A nanobody against a DUF4286 family protein

The surface this nanobody covers is mostly helical, with charged side chains set among small or hydrophobic ones, and it extends onto an adjoining loop and a strand. It belongs to a DUF4286 family protein from Actinomycetes. Every structure and outcome here comes from a prediction, and none has been measured in an assay.

Target sequence: MVDMFTYTVIADFADDQAREDYLTWMRDGHTAKVIELGAAVSGQVARLDDGRVESRYIFPDRATFTAYESGPAIELRAEGARFTVAGKVTLTRHTGEIVFDG

Starting nanobody: EVQLVESGGGLVQPGGSLRLSCAASGRTDSIILEAWFRQAPGQEREFVAGIFLKSGGTLYADSVRGRFTNSRDNSKNTLYLQMNSLRAEDTAVYYCAALAPRYLGGGYTEMYVDYWGQGTLVTVSS

Structure prediction before any mutation:
Amino acid sequence: MVDMFTYTVIADFADDQAREDYLTWMRDGHTAKVIELGAAVSGQVARLDDGRVESRYIFPDRATFTAYESGPAIELRAEGARFTVAGKVTLTRHTGEIVFDG
Amino acid sequence: EVQLVESGGGLVQPGGSLRLSCAASGRTDSIILEAWFRQAPGQEREFVAGIFLKSGGTLYADSVRGRFTNSRDNSKNTLYLQMNSLRAEDTAVYYCAALAPRYLGGGYTEMYVDYWGQGTLVTVSS
Repeated sequence: MVDMFTYTVIADFADDQAREDYLTWMRDGHTAKVIELGAAVSGQVARLDDGRVESRYIFPDRATFTAYESGPAIELRAEGARFTVAGKVTLTRHTGEIVFDG
Repeated sequence: EVQLVESGGGLVQPGGSLRLSCAASGRTDSIILEAWFRQAPGQEREFVAGIFLKSGGTLYADSVRGRFTNSRDNSKNTLYLQMNSLRAEDTAVYYCAALAPRYLGGGYTEMYVDYWGQGTLVTVSS
């Protein structure tokens, strides 16, 4: 039985330059910080066919994600505010319990 | 409630310097990051510089790194932006912003600008 927890961020962009800047920031350290500081099992970033970017993290359980959410996530999201506050990047976040492996 | 009041804008020649101030009043204990944004005519607001209130760590946009210094005087509750080596493309209205987490449904938080200042105009022109 899989009791792990998924955390997904979908980013939409005002233009192609915003997407490039966001992906560079993600590649140059942000994704790694989420995994390390959040104790995530894994993370991956995908460019969706419609031009959006999906960042998907797997956490060992909800409690581990909750600790990340109330701790390290605060400053990490503040670092990312430079993309979101000006409207260049719009983020949607999703969380959920992993109920089975296919 | 927090009020943010910017000052220090003006007309300056390329290569010149200005120092912007943002005086905060009210309770700031929930604020995580104080930042400067700017908006040139016909463009969206863009991030310029930020400072984390707890650690003092700083963030800079690539376009201003090395030229601008963000700092804070905690005793005066005032954020500063020292702008050196100014260029025509730095012309904009500069806004002070205070960012705090908000708890959303579903058990997670987002970082929002809770408070904006009114803005101060910086014009860099020959």

Numbering runs sequentially along each chain, without an antibody scheme. At the start, the binder's CDR1 meets target I74 and A78, CDR2 lies over E75, A78 and E79, and CDR3 reaches E69, I74, R77, A78, V85 and R93. Framework residues cover target R82 and V85. Each step is compared with the parent, the best design up to that point.

Swap in L33I/E110Q and the binder is predicted to end up far weaker. In the parent, L33 of CDR1 rests on target A78, and E110 of CDR3 forms a salt bridge with target R93. The substitutions move a branch point and remove a charge, but the variant cannot be placed reliably, and this step cannot separate their effects. The parent stays.

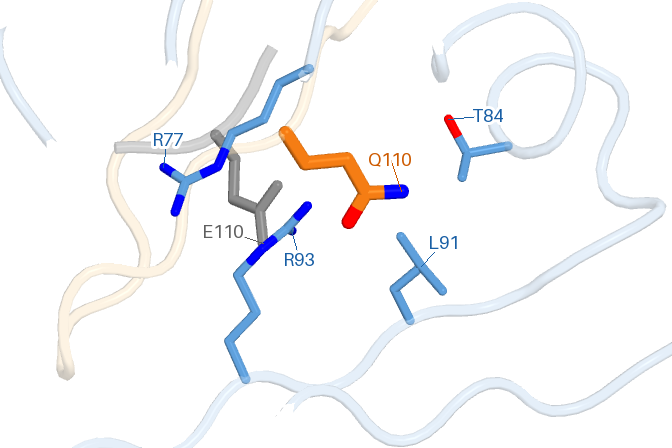
E110Q laid onto the parent's pose near target R77, T84, L91 and R93, with the old side chain gray, the new one orange and target residues blue. In every panel, a dashed line is a polar contact in that particular model; the text follows the consensus of the predictions, so the two can differ.

What is modeled next is M111I, in CDR3, and it appears to enhance binding. Methionine touches target I74, R77 and A78. Isoleucine keeps R77 and A78, while binder T109 picks up I74. A shorter, stiffer hydrophobic side chain probably sits more neatly against the helix. M111I is carried forward.

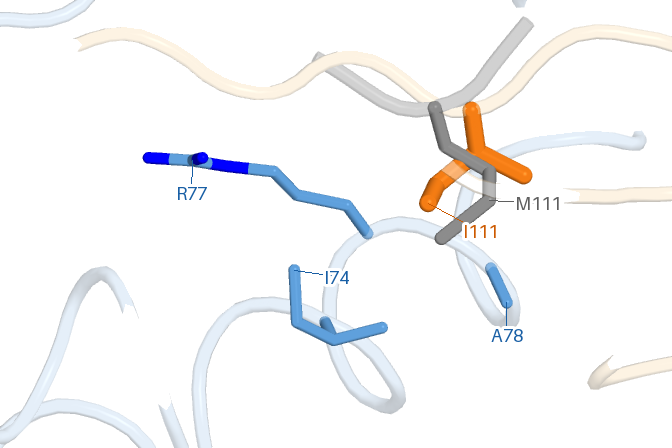
M111I with target I74, R77 and A78.

The I32F variant's predicted binding falls far below the parent's. In CDR1, I32 lies against target I74 and A78, whereas the phenylalanine variant has no trustworthy placement. The ring may be too bulky for this spot, and I32 stays.

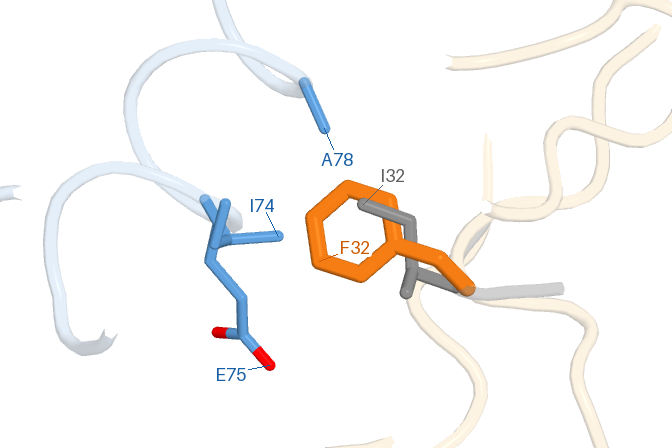
I32F laid onto the parent's pose, with target I74, E75 and A78.

Swap in I32T/P101L and the modeled binder is again much weaker. Threonine puts a hydroxyl where I32 makes a nonpolar contact with target I74 and A78. Leucine replaces a CDR3 proline that only grazes I74 but may hold the loop in shape. With no dependable complex to inspect, either could be responsible, and neither is kept.

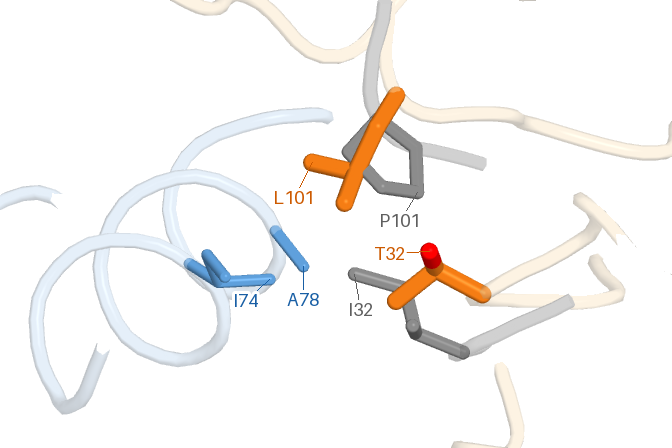
I32T/P101L with target I74 and A78.

Modeled alone, L33I appears to impair binding severely. Leucine rests on target A78, and with isoleucine the binder's position becomes uncertain. The two are isomers, so shape is the likely cause, with a branch next to the backbone fitting poorly. This substitution may also be enough to explain the first step. L33 stays.

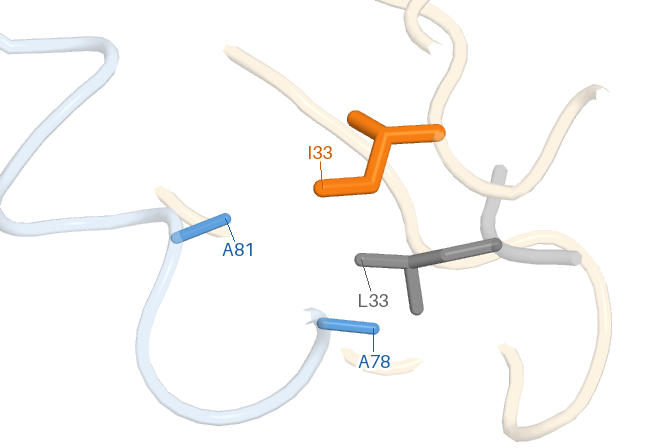
L33I with target A78 and A81.

The I111F variant is predicted to underperform the parent by a wide margin. I111 fits against target R77 and A78, and no convincing complex emerges with phenylalanine. Since methionine and isoleucine are both accepted, the trouble is probably the broad, rigid ring. The substitution is dropped.

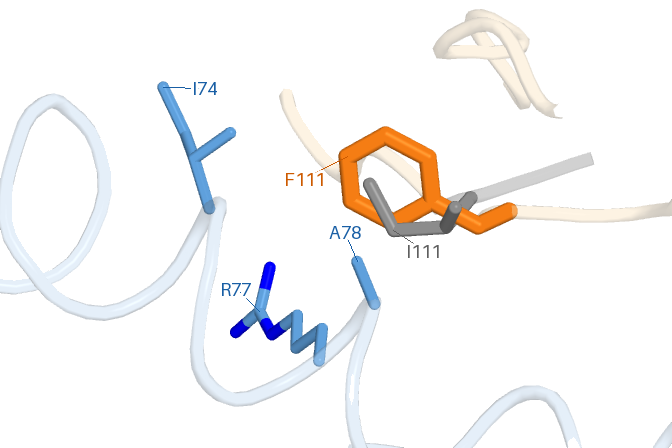
I111F with target I74, R77 and A78.

Swap in I111R and the expected result is a far weaker binder, again without a reliable placement. Arginine would bring a long, positive side chain to a nonpolar contact beside target R77, so crowding and repulsion are both plausible. The parent keeps I111.

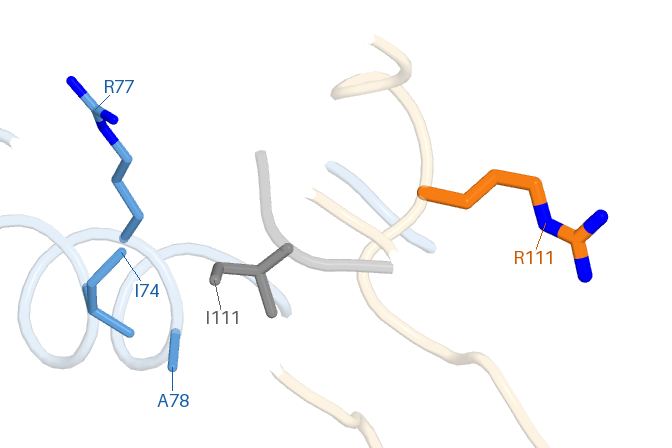
I111R laid onto the parent's pose, with target I74, R77 and A78.

The next model carries L33Y, which appears to impair binding greatly. Leucine's contact with target A78 gives way to a complex too uncertain to read. With both an isomer and a larger aromatic faring badly, this position seems to need leucine's particular shape, and L33 is retained.

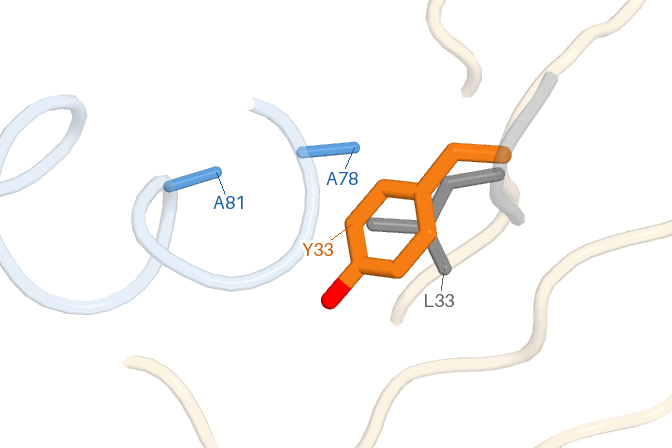
L33Y laid onto the parent's pose, with target A78 and A81.

The T109F variant outperforms the parent in predicted binding. In CDR3, T109 touches target I74 and makes backbone hydrogen bonds to E69 and R77. Phenylalanine keeps the bond to R77 and spreads across E69, A73, I74 and R77, while binder S55 gains a hydrogen bond to target E75. Glutamate and arginine have nonpolar stems, which probably join A73 and I74 in making a bed for the ring. T109F is carried forward.

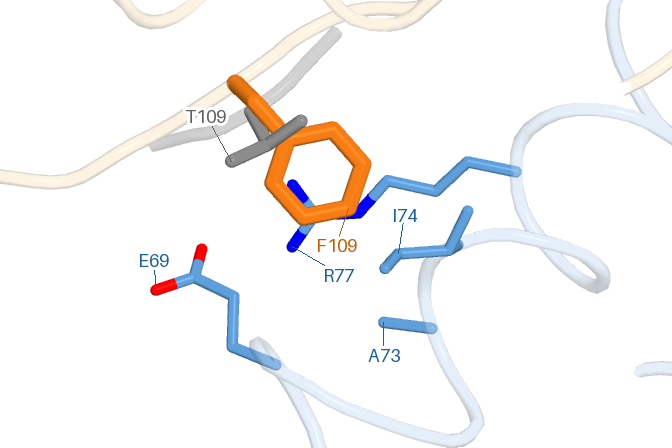
T109F with target E69, A73, I74 and R77.

Swap in F52Y/G107A and the binder is computed to be weaker. F52, in CDR2, lies over target E75, A78 and E79. Tyrosine hydrogen-bonds to the backbone of E75 and E79 but keeps close packing only with E75. In CDR3, position 107 merely brushes target E69 before and after, and binder E110 loses its packing against target R93. The new hydrogen bonds may not repay the lost contact, though the alanine could also be at fault. Both are dropped.

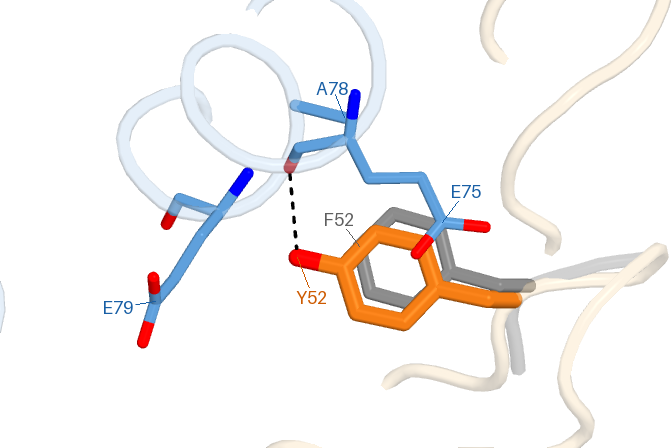
F52Y with target E75, A78 and E79.

What is modeled here is F109L, and it appears to impair binding. Leucine retains target E69 and I74 and the backbone hydrogen bond to R77, but it no longer packs against A73 or R77. Being hydrophobic seems insufficient where a broad ring can cover more surface. F109 stays.

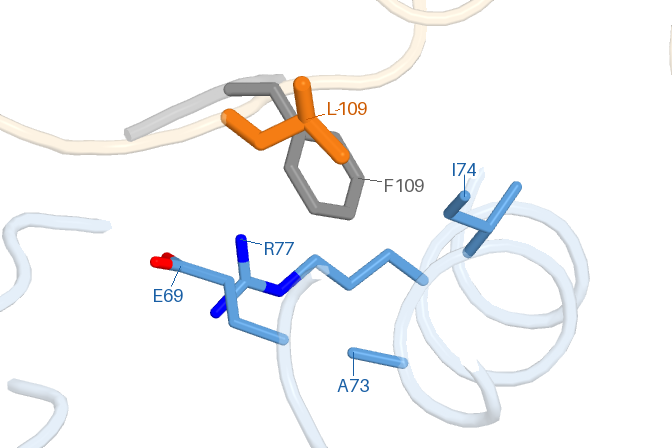
F109L with target E69, A73, I74 and R77.

The F52L/Y108L variant's modeled binding exceeds the parent's. Position 52 narrows its contact from target E75, A78 and E79 to E75 alone, and its CDR2 neighbors K54 and S55 gain backbone hydrogen bonds to E75. The smaller side chain may let that loop settle closer. In CDR3, Y108 only skims target E69 and T95, whereas leucine reaches F65 and R93. The credit cannot be divided, and both go forward.

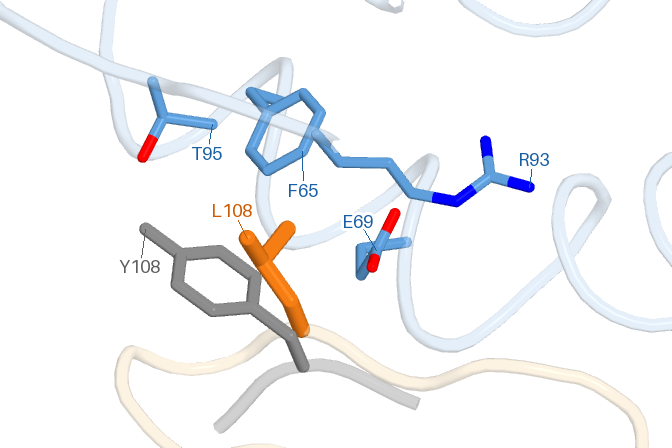
Y108L with target F65, E69, R93 and T95.

Swap in I32V/L99F and the prediction is a stronger binder. Valine keeps target I74 and releases A78. In CDR3, L99 hardly reaches target A81 and V85, while phenylalanine lies against A81, R82 and V85, and binder V113 loses its own contact with V85. The ring plausibly fills underused space, but neither substitution is tested alone. Both join the parent.

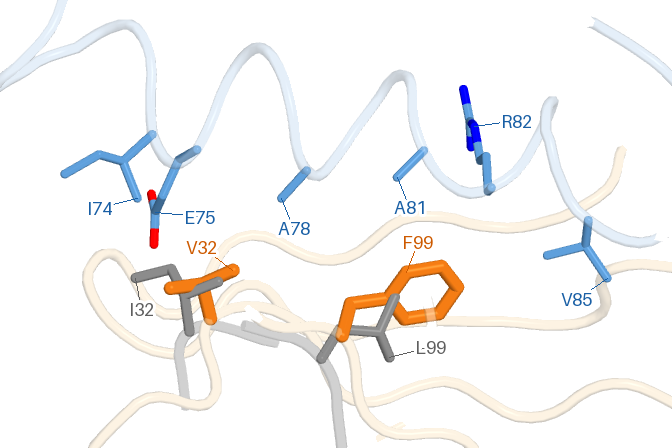
I32V/L99F with target I74, E75, A78, A81, R82 and V85.

Modeling L104G/L108S suggests that it sharply impairs binding. Position 104, in CDR3, has no lasting target contact in either form, and serine trades L108's contact with target R93 for a faint touch on E69. The rest of CDR3 shifts: F99 loses target R82, F109 loses E69 and A73 while gaining R93, and Y112 meets R77 and the backbone of A78. This looks like a change in loop shape, which either substitution might cause. Neither is kept.

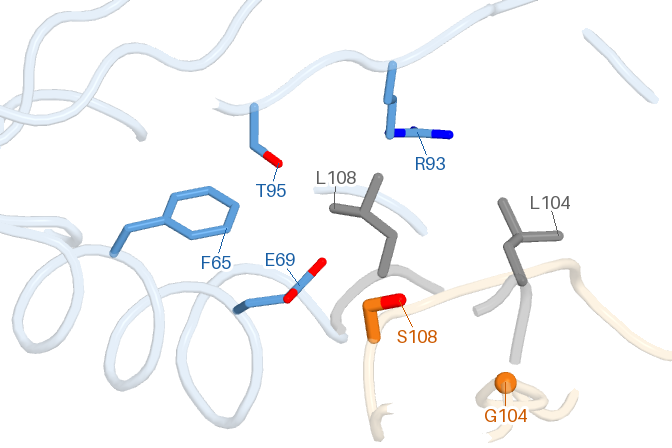
L104G/L108S with target F65, E69, R93 and T95.

The D114A variant is expected to outperform the parent in binding. Neither residue at this CDR3 position touches the target consistently, and the variant loses both F99's contact with target V85 and E110's salt bridge to target R93. The contacts do not explain the gain, although they suggest that the salt bridge is dispensable here. D114A is carried forward.

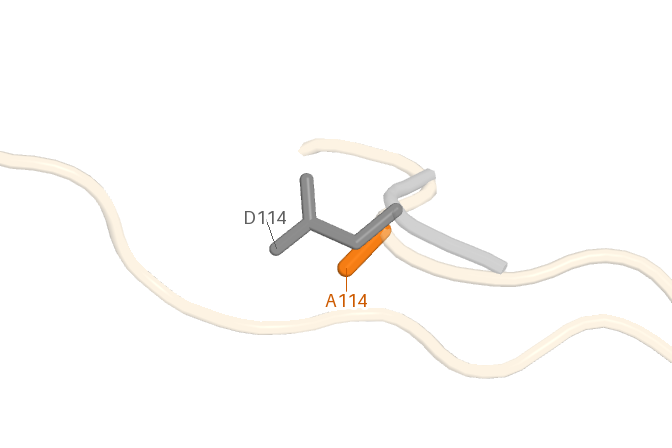
D114A, with no target residue close enough to be drawn.

Swap in F99Y and the binder ends up weaker in the model. Phenylalanine contacts target A81 and R82, while tyrosine holds only A81. The added hydroxyl may push the ring out of position, so F99 stays.

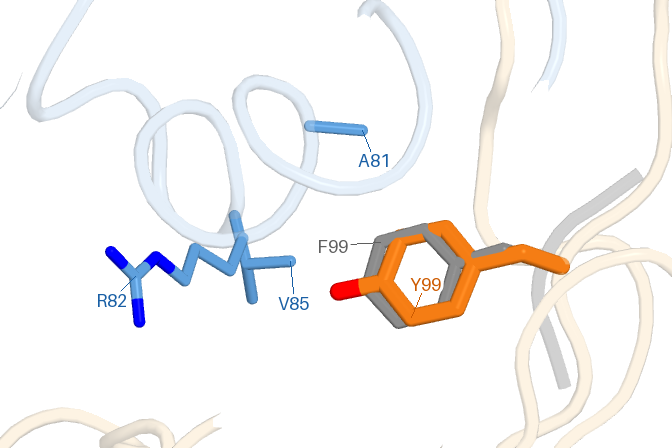
F99Y with target A81, R82 and V85.

F109L is modeled again, now in the updated parent, and it still appears to impair binding. Leucine once more gives up packing against target A73 and R77. It adds a backbone hydrogen bond to E69, and binder F99 regains target V85, but these seem not to make up for the ring. F109 is retained.

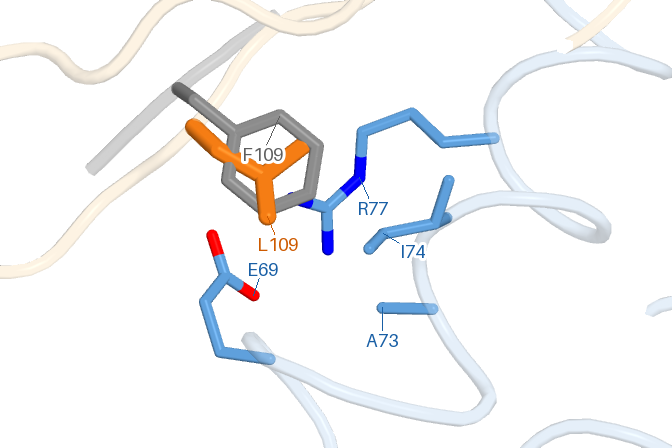
F109L with target E69, A73, I74 and R77.

The L108G variant's predicted binding roughly parallels the parent's. Glycine abandons leucine's contacts with target F65 and R93 and only grazes E69, so those contacts apparently contribute little. In hindsight, the gain from F52L/Y108L may owe more to position 52 or to removing the tyrosine, and L104G becomes the likelier suspect in L104G/L108S. The parent is unchanged.

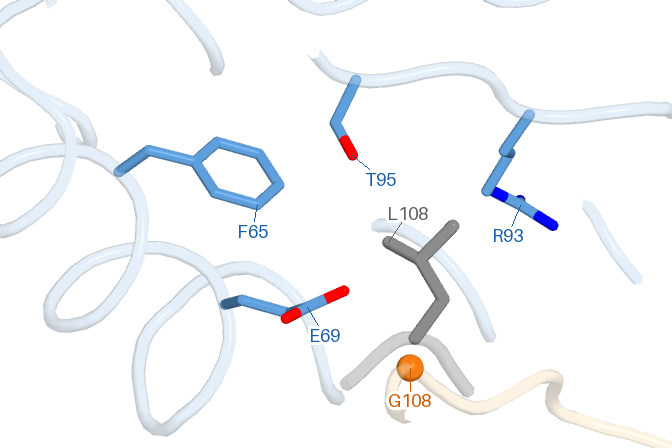
L108G with target F65, E69, R93 and T95.

The best design overall carries I32V/F52L/L99F/Y108L/T109F/M111I/D114A. It is predicted to bind far better than the starting nanobody, and its interface is modeled with confidence.

Final nanobody: EVQLVESGGGLVQPGGSLRLSCAASGRTDSIVLEAWFRQAPGQEREFVAGILLKSGGTLYADSVRGRFTNSRDNSKNTLYLQMNSLRAEDTAVYYCAAFAPRYLGGGLFEIYVAYWGQGTLVTVSS

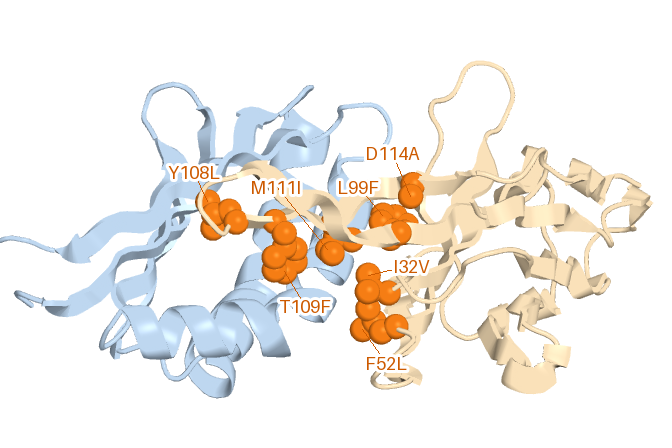
The whole final complex, with the target pale blue, the binder pale orange and side chains that differ from the start as orange spheres.

The predictions favor a binder that covers the target's helical face from E69 to R82 with nonpolar side chains of well-matched size. The clearest preferences are phenylalanine at binder position 109, across target E69, A73, I74 and R77, and isoleucine at 111, against R77, A78 and A81. Position 33 favors leucine over A78, and 99 favors phenylalanine over tyrosine beside A81 and R82. Position 32 accepts isoleucine or valine against I74. Leucine at 52 goes with CDR2 hydrogen bonds to E75, though it is only tested in a pair. Framework F37, F47 and W116 cover target R82 and V85 but are never varied. Alanine at 114 is favored for reasons the contacts do not reveal, while the side chain at 108 and the salt bridge to R93 appear optional.

The models argue against aromatic rings at 32, 33 and 111, isoleucine at 33, arginine at 111, leucine at 109 and tyrosine at 99. More tentatively, they discourage glycine at 104, where a residue that makes no steady contact with the target may still support the loop that does.